# Mutating a nanobody against an AraC family regulator

The target is a bacterial helix-turn-helix regulatory protein of the AraC family, from Pseudomonadota.

Target sequence: MQELAERINMTERTLARYSQKELGMSLHEWRQRLKVMKAMTMLNQGKTIESIAFDLGYASASAFIYMFKRWMGFTPDQFRKLYQ

Starting nanobody, numbered sequentially along the chain: QVQLVESGGGLVQAGGSLRLSCAASGRTYSIYIMGWFRQAQGKEREFVATILTVGGLTYYTNSVKGRFTISRDDATNTVYLQMNSLKPEDTAIYYCAASTSLNFARATARSLYDYWGQGTQVTVSS

The two are predicted to dock like this:
Amino acid sequence: MQELAERINMTERTLARYSQKELGMSLHEWRQRLKVMKAMTMLNQGKTIESIAFDLGYASASAFIYMFKRWMGFTPDQFRKLYQ
Amino acid sequence: QVQLVESGGGLVQAGGSLRLSCAASGRTYSIYIMGWFRQAQGKEREFVATILTVGGLTYYTNSVKGRFTISRDDATNTVYLQMNSLKPEDTAIYYCAASTSLNFARATARSLYDYWGQGTQVTVSS
């Protein structure tokens, strides 16, 4: 998200206010939603739960599983099985 | 900040087909789940079908499985409901709905959806 602020020549604080106005949600919330979307793509690509957690910056597979279930209502394994 | 416009409803004989369209406009980048609900006269609005905009996962109510297909065109932000082998009990007002939630496990619940279209009438004659 700092990278996005640099692309549009804004401070992170200004970007946070802009995102609330234009997106209807906090920048933190938006970042979490992007992680969930990336996770869904990686799950469809057959990546392991541990590799996904690592790539998205989670301390553990358990932390990633908890986050994913909180947003999607399914564990990552349950979600992957829905495509079968 | 999202508008949904349904089209494609009409009168059709039993066994026939219709294709409903739902065009989304506005701030659609925050929409992750889209679906179709229907309301027959005198009944509650009920779930029909839903689609996850990322990856295209779908889910259907049992009475329409094998007959209805939900699909989405990413380029036009349009969701379709192809309805085949229509029966008189499919007669209803069909509503397009959209959600800013990612919680696909709750996608059959009306309360998940933040935006609704005006509805399009589907009438199936015997």

All structures and effects described here are computational predictions for the binding interface, not measurements.

## G55N

G55N performs about the same as the starting sequence in silico. Gly55, in the nanobody's CDR2, only grazes the target's Asn44 and Tyr83. Asparagine adds a hydrogen bond to Tyr83, but the nanobody's Leu57 stops packing against that ring, which may cancel the gain. The parent sequence is unchanged.

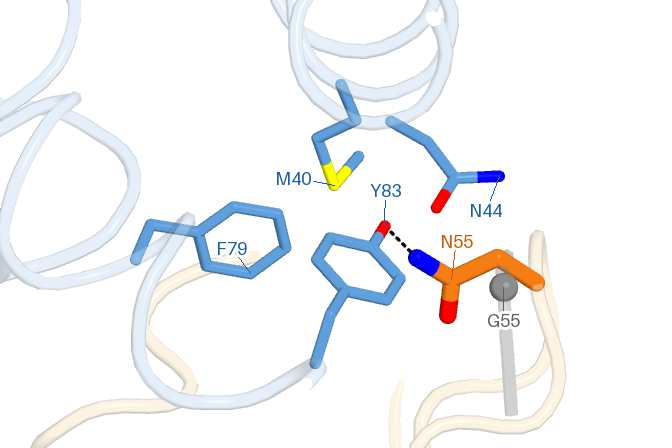
G55N, with the old side chain in gray, the new one in orange, and target residues Met40, Asn44, Phe79 and Tyr83 in blue. Each close-up shows one of several predicted models, with close polar atoms joined by dashes; the text follows the consensus of the predictions, so the two can differ.

## L102A + F104L

This mutant is a far poorer predicted binder and is dropped. In the parent's CDR3, Leu102 lies against target Arg33, Val36 and Trp71, while Phe104 packs on target Phe74 and makes a main-chain hydrogen bond with Met72. With both shortened, no reliable binding mode emerges, plausibly because too much hydrophobic surface is removed.

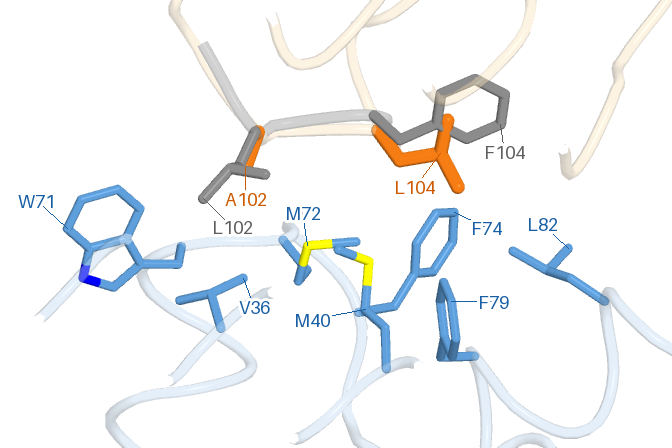
L102A + F104L near target Val36, Trp71, Met72 and Phe74.

## L102M

L102M outperforms the parent in silico and becomes the new parent sequence. Methionine keeps leucine's packing against target Arg33 and Val36 but gives up Trp71, so the contacts alone do not explain the gain. A flexible, unbranched side chain may simply settle more comfortably against this helix.

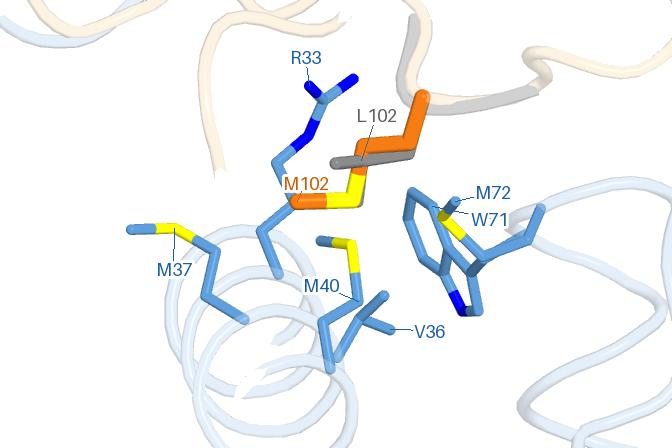
L102M beside target Arg33, Val36 and Trp71.

## G55N + L57I

The pair makes a better predicted binder, and both mutations are carried forward. Asn55 again hydrogen-bonds to target Tyr83, and this time position 57 holds its place: isoleucine covers target Phe79, Leu82 and Tyr83 just as leucine did. The nanobody's Met102 also gains packing on target Met72. Isoleucine may accommodate the new bond better, though it is not tested alone.

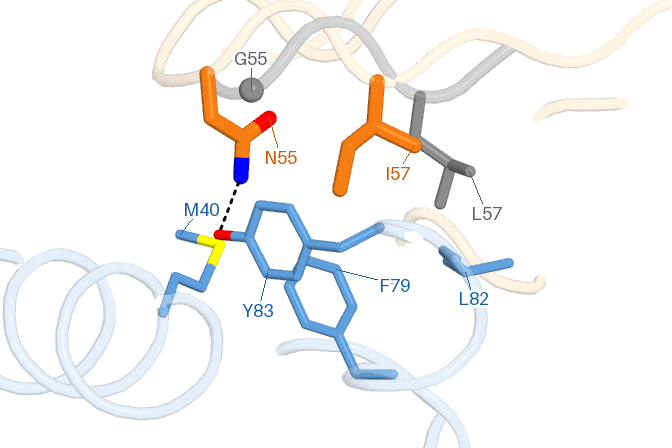
G55N + L57I against target Phe79, Leu82 and Tyr83.

## R27V + L52H + I57R

This triple mutant underperforms badly in silico, with no dependable docked structure, and is discarded. In the parent, CDR1's Arg27 has no lasting target contact, whereas Leu52 and Ile57 share target Phe79, and Ile57 also reaches Leu82 and Tyr83. Placing histidine and a charged arginine on that hydrophobic patch is the likeliest problem.

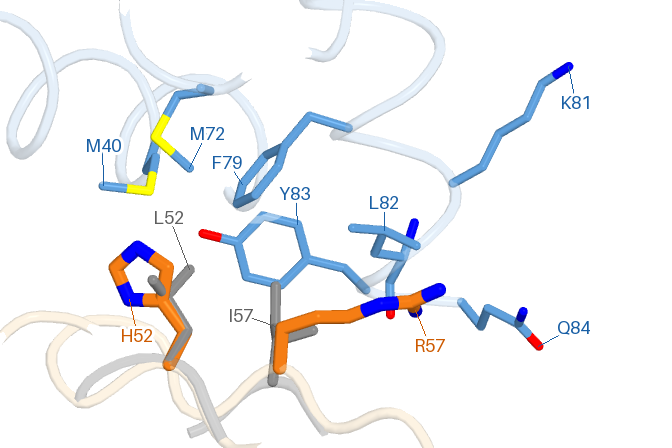
L52H and I57R, overlaid on the parent's pose, near target Phe79, Leu82 and Tyr83.

## Y29W + A105Y

The result is a much poorer predicted binder that cannot be placed confidently, so the parent stands. There, CDR1's Tyr29 rests on target Leu23. CDR3's Ala105 bonds through its backbone to target Met72 and nestles against Gly73 and Phe74. A rigid ring may crowd that loop, although either mutation could be responsible.

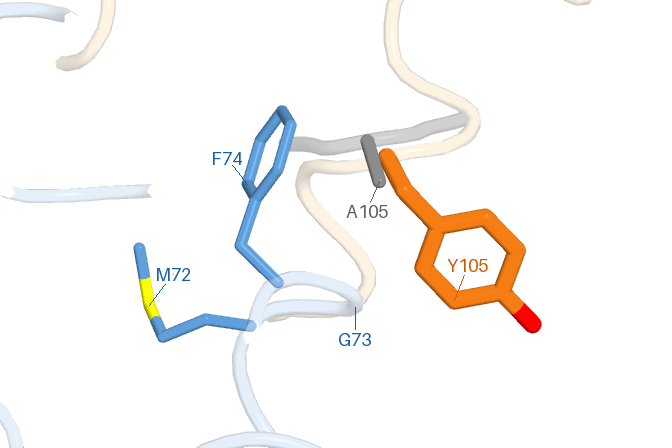
A105Y, superposed on the parent's pose, beside target Met72, Gly73 and Phe74.

## V54W + I57M + A105F

In silico, this mutant falls far below the parent and is set aside, its position on the target uncertain. Tryptophan replaces a compact CDR2 valine on target Met37 and Met40, methionine replaces the isoleucine on the Phe79 patch, and position 105 again receives a ring. The repetition casts suspicion on that ring without isolating it.

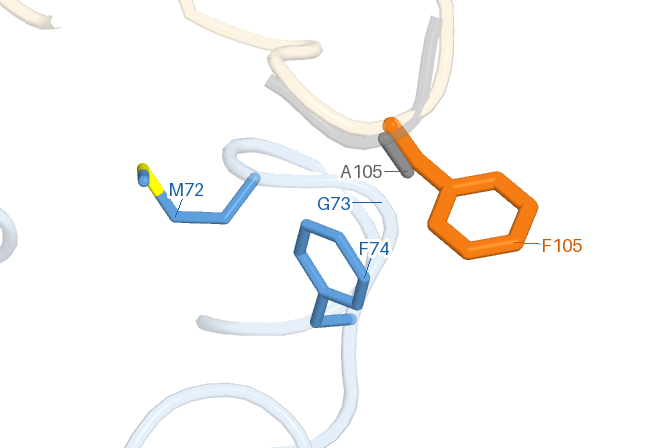
A105F, modelled onto the parent's pose, next to target Met72, Gly73 and Phe74.

## Y29W + V54F

Predicted binding is essentially unchanged, and the parent is retained. Trp29 rests on target Leu23 as tyrosine did, and Phe54 takes over valine's contacts with target Met37 and Met40. Both sites accept a larger side chain without gaining partners. Since Trp29 is tolerated here, A105Y looks the likelier cause of the earlier Y29W + A105Y result.

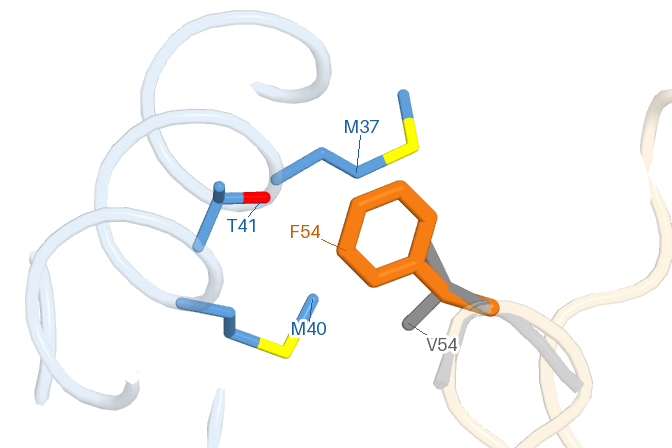
V54F beside target Met37, Met40 and Thr41.

## Y29M

Y29M is neither a better nor a poorer predicted binder, and is not kept. Methionine packs on target Leu23 in place of the ring, suggesting that this contact needs hydrophobic surface but not an aromatic side chain.

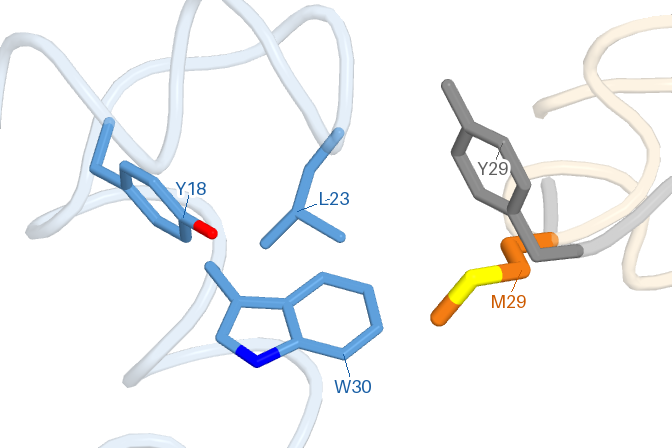
Y29M near target Tyr18, Leu23 and Trp30.

## Y29W + Y32F

This mutant runs level with the parent in silico and does not replace it. Trp29 reaches target Trp30 as well as Leu23. Also in CDR1, Phe32 keeps tyrosine's packing on target Arg33 and Met37 but, lacking the hydroxyl, loses the hydrogen bond to Arg33. Either that bond matters little or the extra packing offsets it.

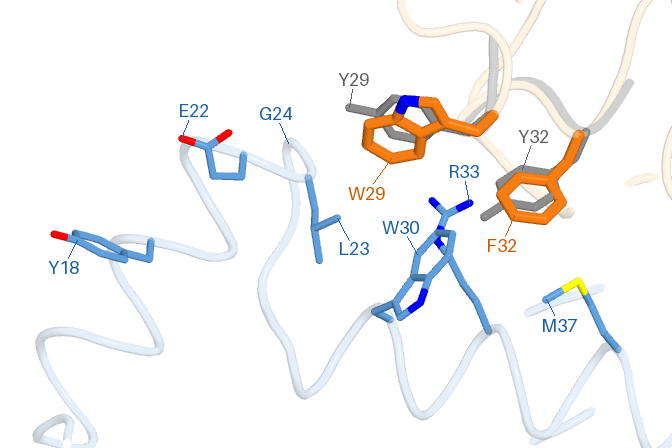
Y29W + Y32F among target Leu23, Trp30, Arg33 and Met37.

## R27Y + Y32F + F104V

Together these give a markedly poorer predicted binder, and none is adopted. Tyr27 finds target Glu22, while Phe32 leaves target Arg33 and now touches Met37, Met40 and Met72. Val104 keeps the backbone bond and Phe74 contact, and packs on Met72, but cannot reach target Leu82 as phenylalanine did. The nanobody's Asn103 also loses its packing on Met72. Removing the ring at 104 may unsettle CDR3.

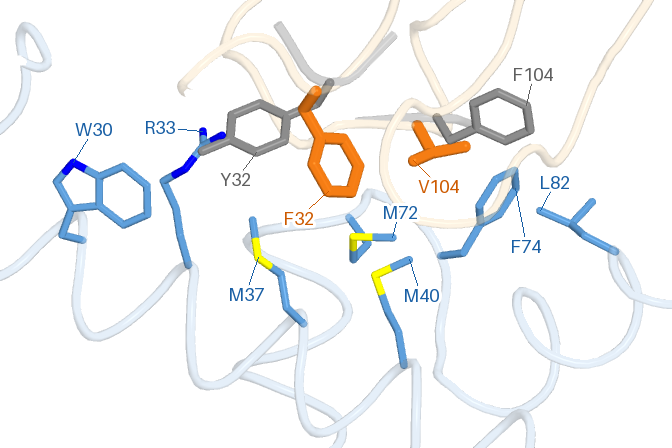
Y32F and F104V with target Arg33, Met37, Met72, Phe74 and Leu82.

## Y32F + M102L + A105G

The mutant underperforms by a wide margin in silico, leaving the parent in place. Phe32 trades the hydrogen bond to target Arg33 for packing on Trp30. Leu102 touches the same residues as methionine, though it reverses an earlier gain. Gly105 keeps the backbone bond to target Met72 but loses the packing on Gly73 and Phe74, and may loosen the loop. The changes at 102 and 105 could both contribute.

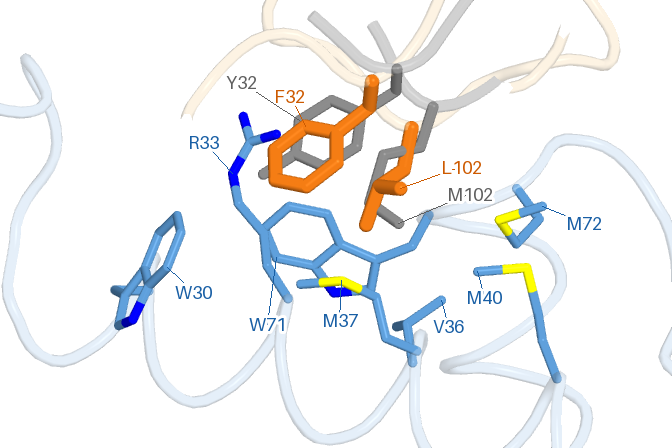
Y32F and M102L near target Trp30, Arg33, Val36, Met37 and Met72.

## Y32F + V54F + A105R

This combination is a better predicted binder and becomes the parent sequence. Phe32 again exchanges its hydrogen bond for contact with target Trp30, and Phe54 stays on Met37 and Met40. Arg105 preserves alanine's backbone bond and packing, then adds hydrogen bonds to the target's Gly73 backbone and to Gln78. Its slender chain can follow the loop while its tip reaches polar partners. The two phenylalanines each appeared in neutral mutants, so arginine is the likeliest contributor, though it is not isolated.

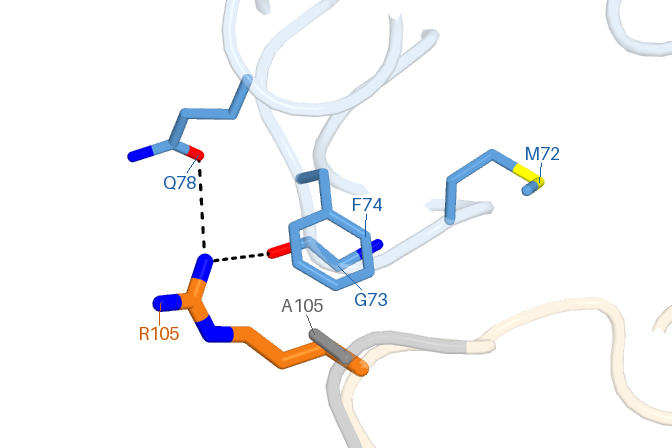
A105R alongside target Met72, Gly73, Phe74 and Gln78.

## F104L + R105F

The double mutant is a far poorer predicted binder and is not pursued. Both backbone bonds to target Met72 survive, but Phe105 cannot make arginine's hydrogen bonds to Gly73 and Gln78. Leu104 stays on target Phe74 while exchanging Leu82 for Met72 and Tyr83. The disturbance appears to spread to CDR2, where Leu52 loses target Phe79 and Ile57 loses Leu82.

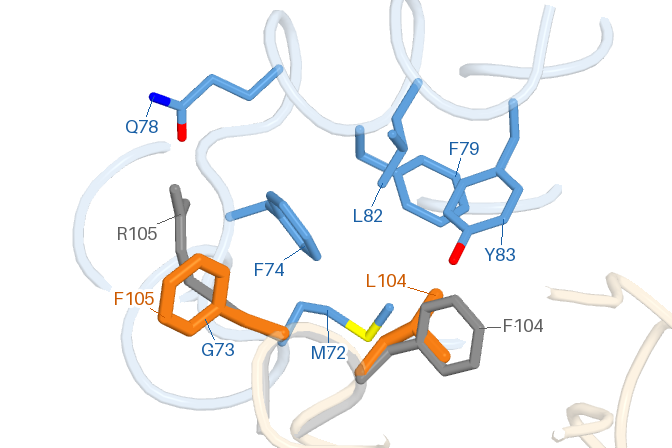
F104L + R105F with target Met72, Gly73, Phe74, Gln78, Leu82 and Tyr83.

## N55K

N55K underperforms in silico, so asparagine stays. Lysine still packs on target Tyr83 and also reaches Met40, but the hydrogen bond to Tyr83 is gone. Since glycine did about as well as asparagine in the starting sequence, the cost may also reflect a long, charged side chain on a largely nonpolar surface.

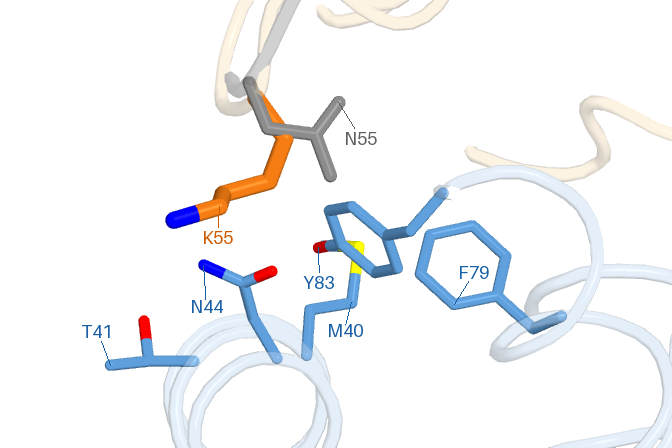
N55K near target Met40, Asn44 and Tyr83.

## M102I

Isoleucine at 102 gives a poorer predicted binder, and methionine is retained. Ile102 keeps target Val36 and Met72 and picks up Trp71, but loses Arg33. Leucine also fared worse than methionine while touching Arg33, so branching may be the shared drawback.

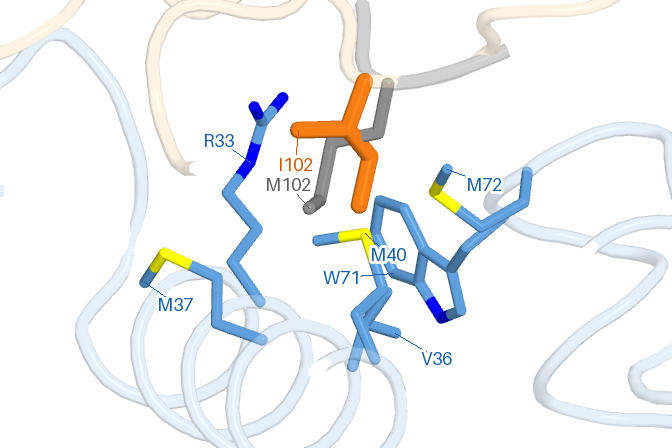
M102I among target Arg33, Val36, Trp71 and Met72.

## What this target wants from a binder

The best design carries Y32F + V54F + G55N + L57I + L102M + A105R. It is a far better predicted binder than the starting nanobody, with a confidently modelled interface.

Final sequence: QVQLVESGGGLVQAGGSLRLSCAASGRTYSIFIMGWFRQAQGKEREFVATILTFNGITYYTNSVKGRFTISRDDATNTVYLQMNSLKPEDTAIYYCAASTSMNFRRATARSLYDYWGQGTQVTVSS

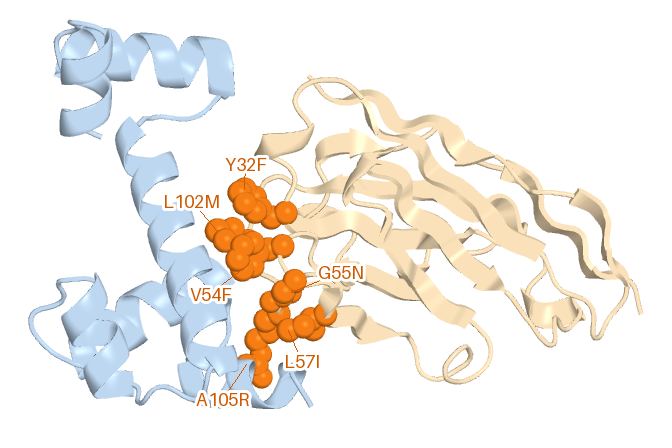
The final complex, with the target in pale blue, the nanobody in pale orange and the mutated side chains as orange spheres.

The predictions favor a CDR3 whose backbone at 103 to 105 hydrogen-bonds to target Trp71 and Met72. Its preferred side chains are an unbranched methionine at 102, against target Arg33, Val36 and Met72; phenylalanine at 104, spanning Phe74 and Leu82; and arginine at 105, reaching Gly73 and Gln78.

In CDR2, they favor aliphatic residues at 52 and 57 on the target's Phe79 patch, with asparagine at 55 bonding to Tyr83. Position 54 accepts valine or phenylalanine against target Met37 and Met40. CDR1 is more forgiving, taking tyrosine, tryptophan or methionine at 29 on target Leu23, and tyrosine or phenylalanine at 32 on Arg33 and Met37.

The predictions argue against lysine at 55 and branched side chains at 102. They also disfavor a smaller residue at 104, a ring or glycine at 105, and polar or charged residues at 52 and 57, although those warnings come only from mutants with several changes.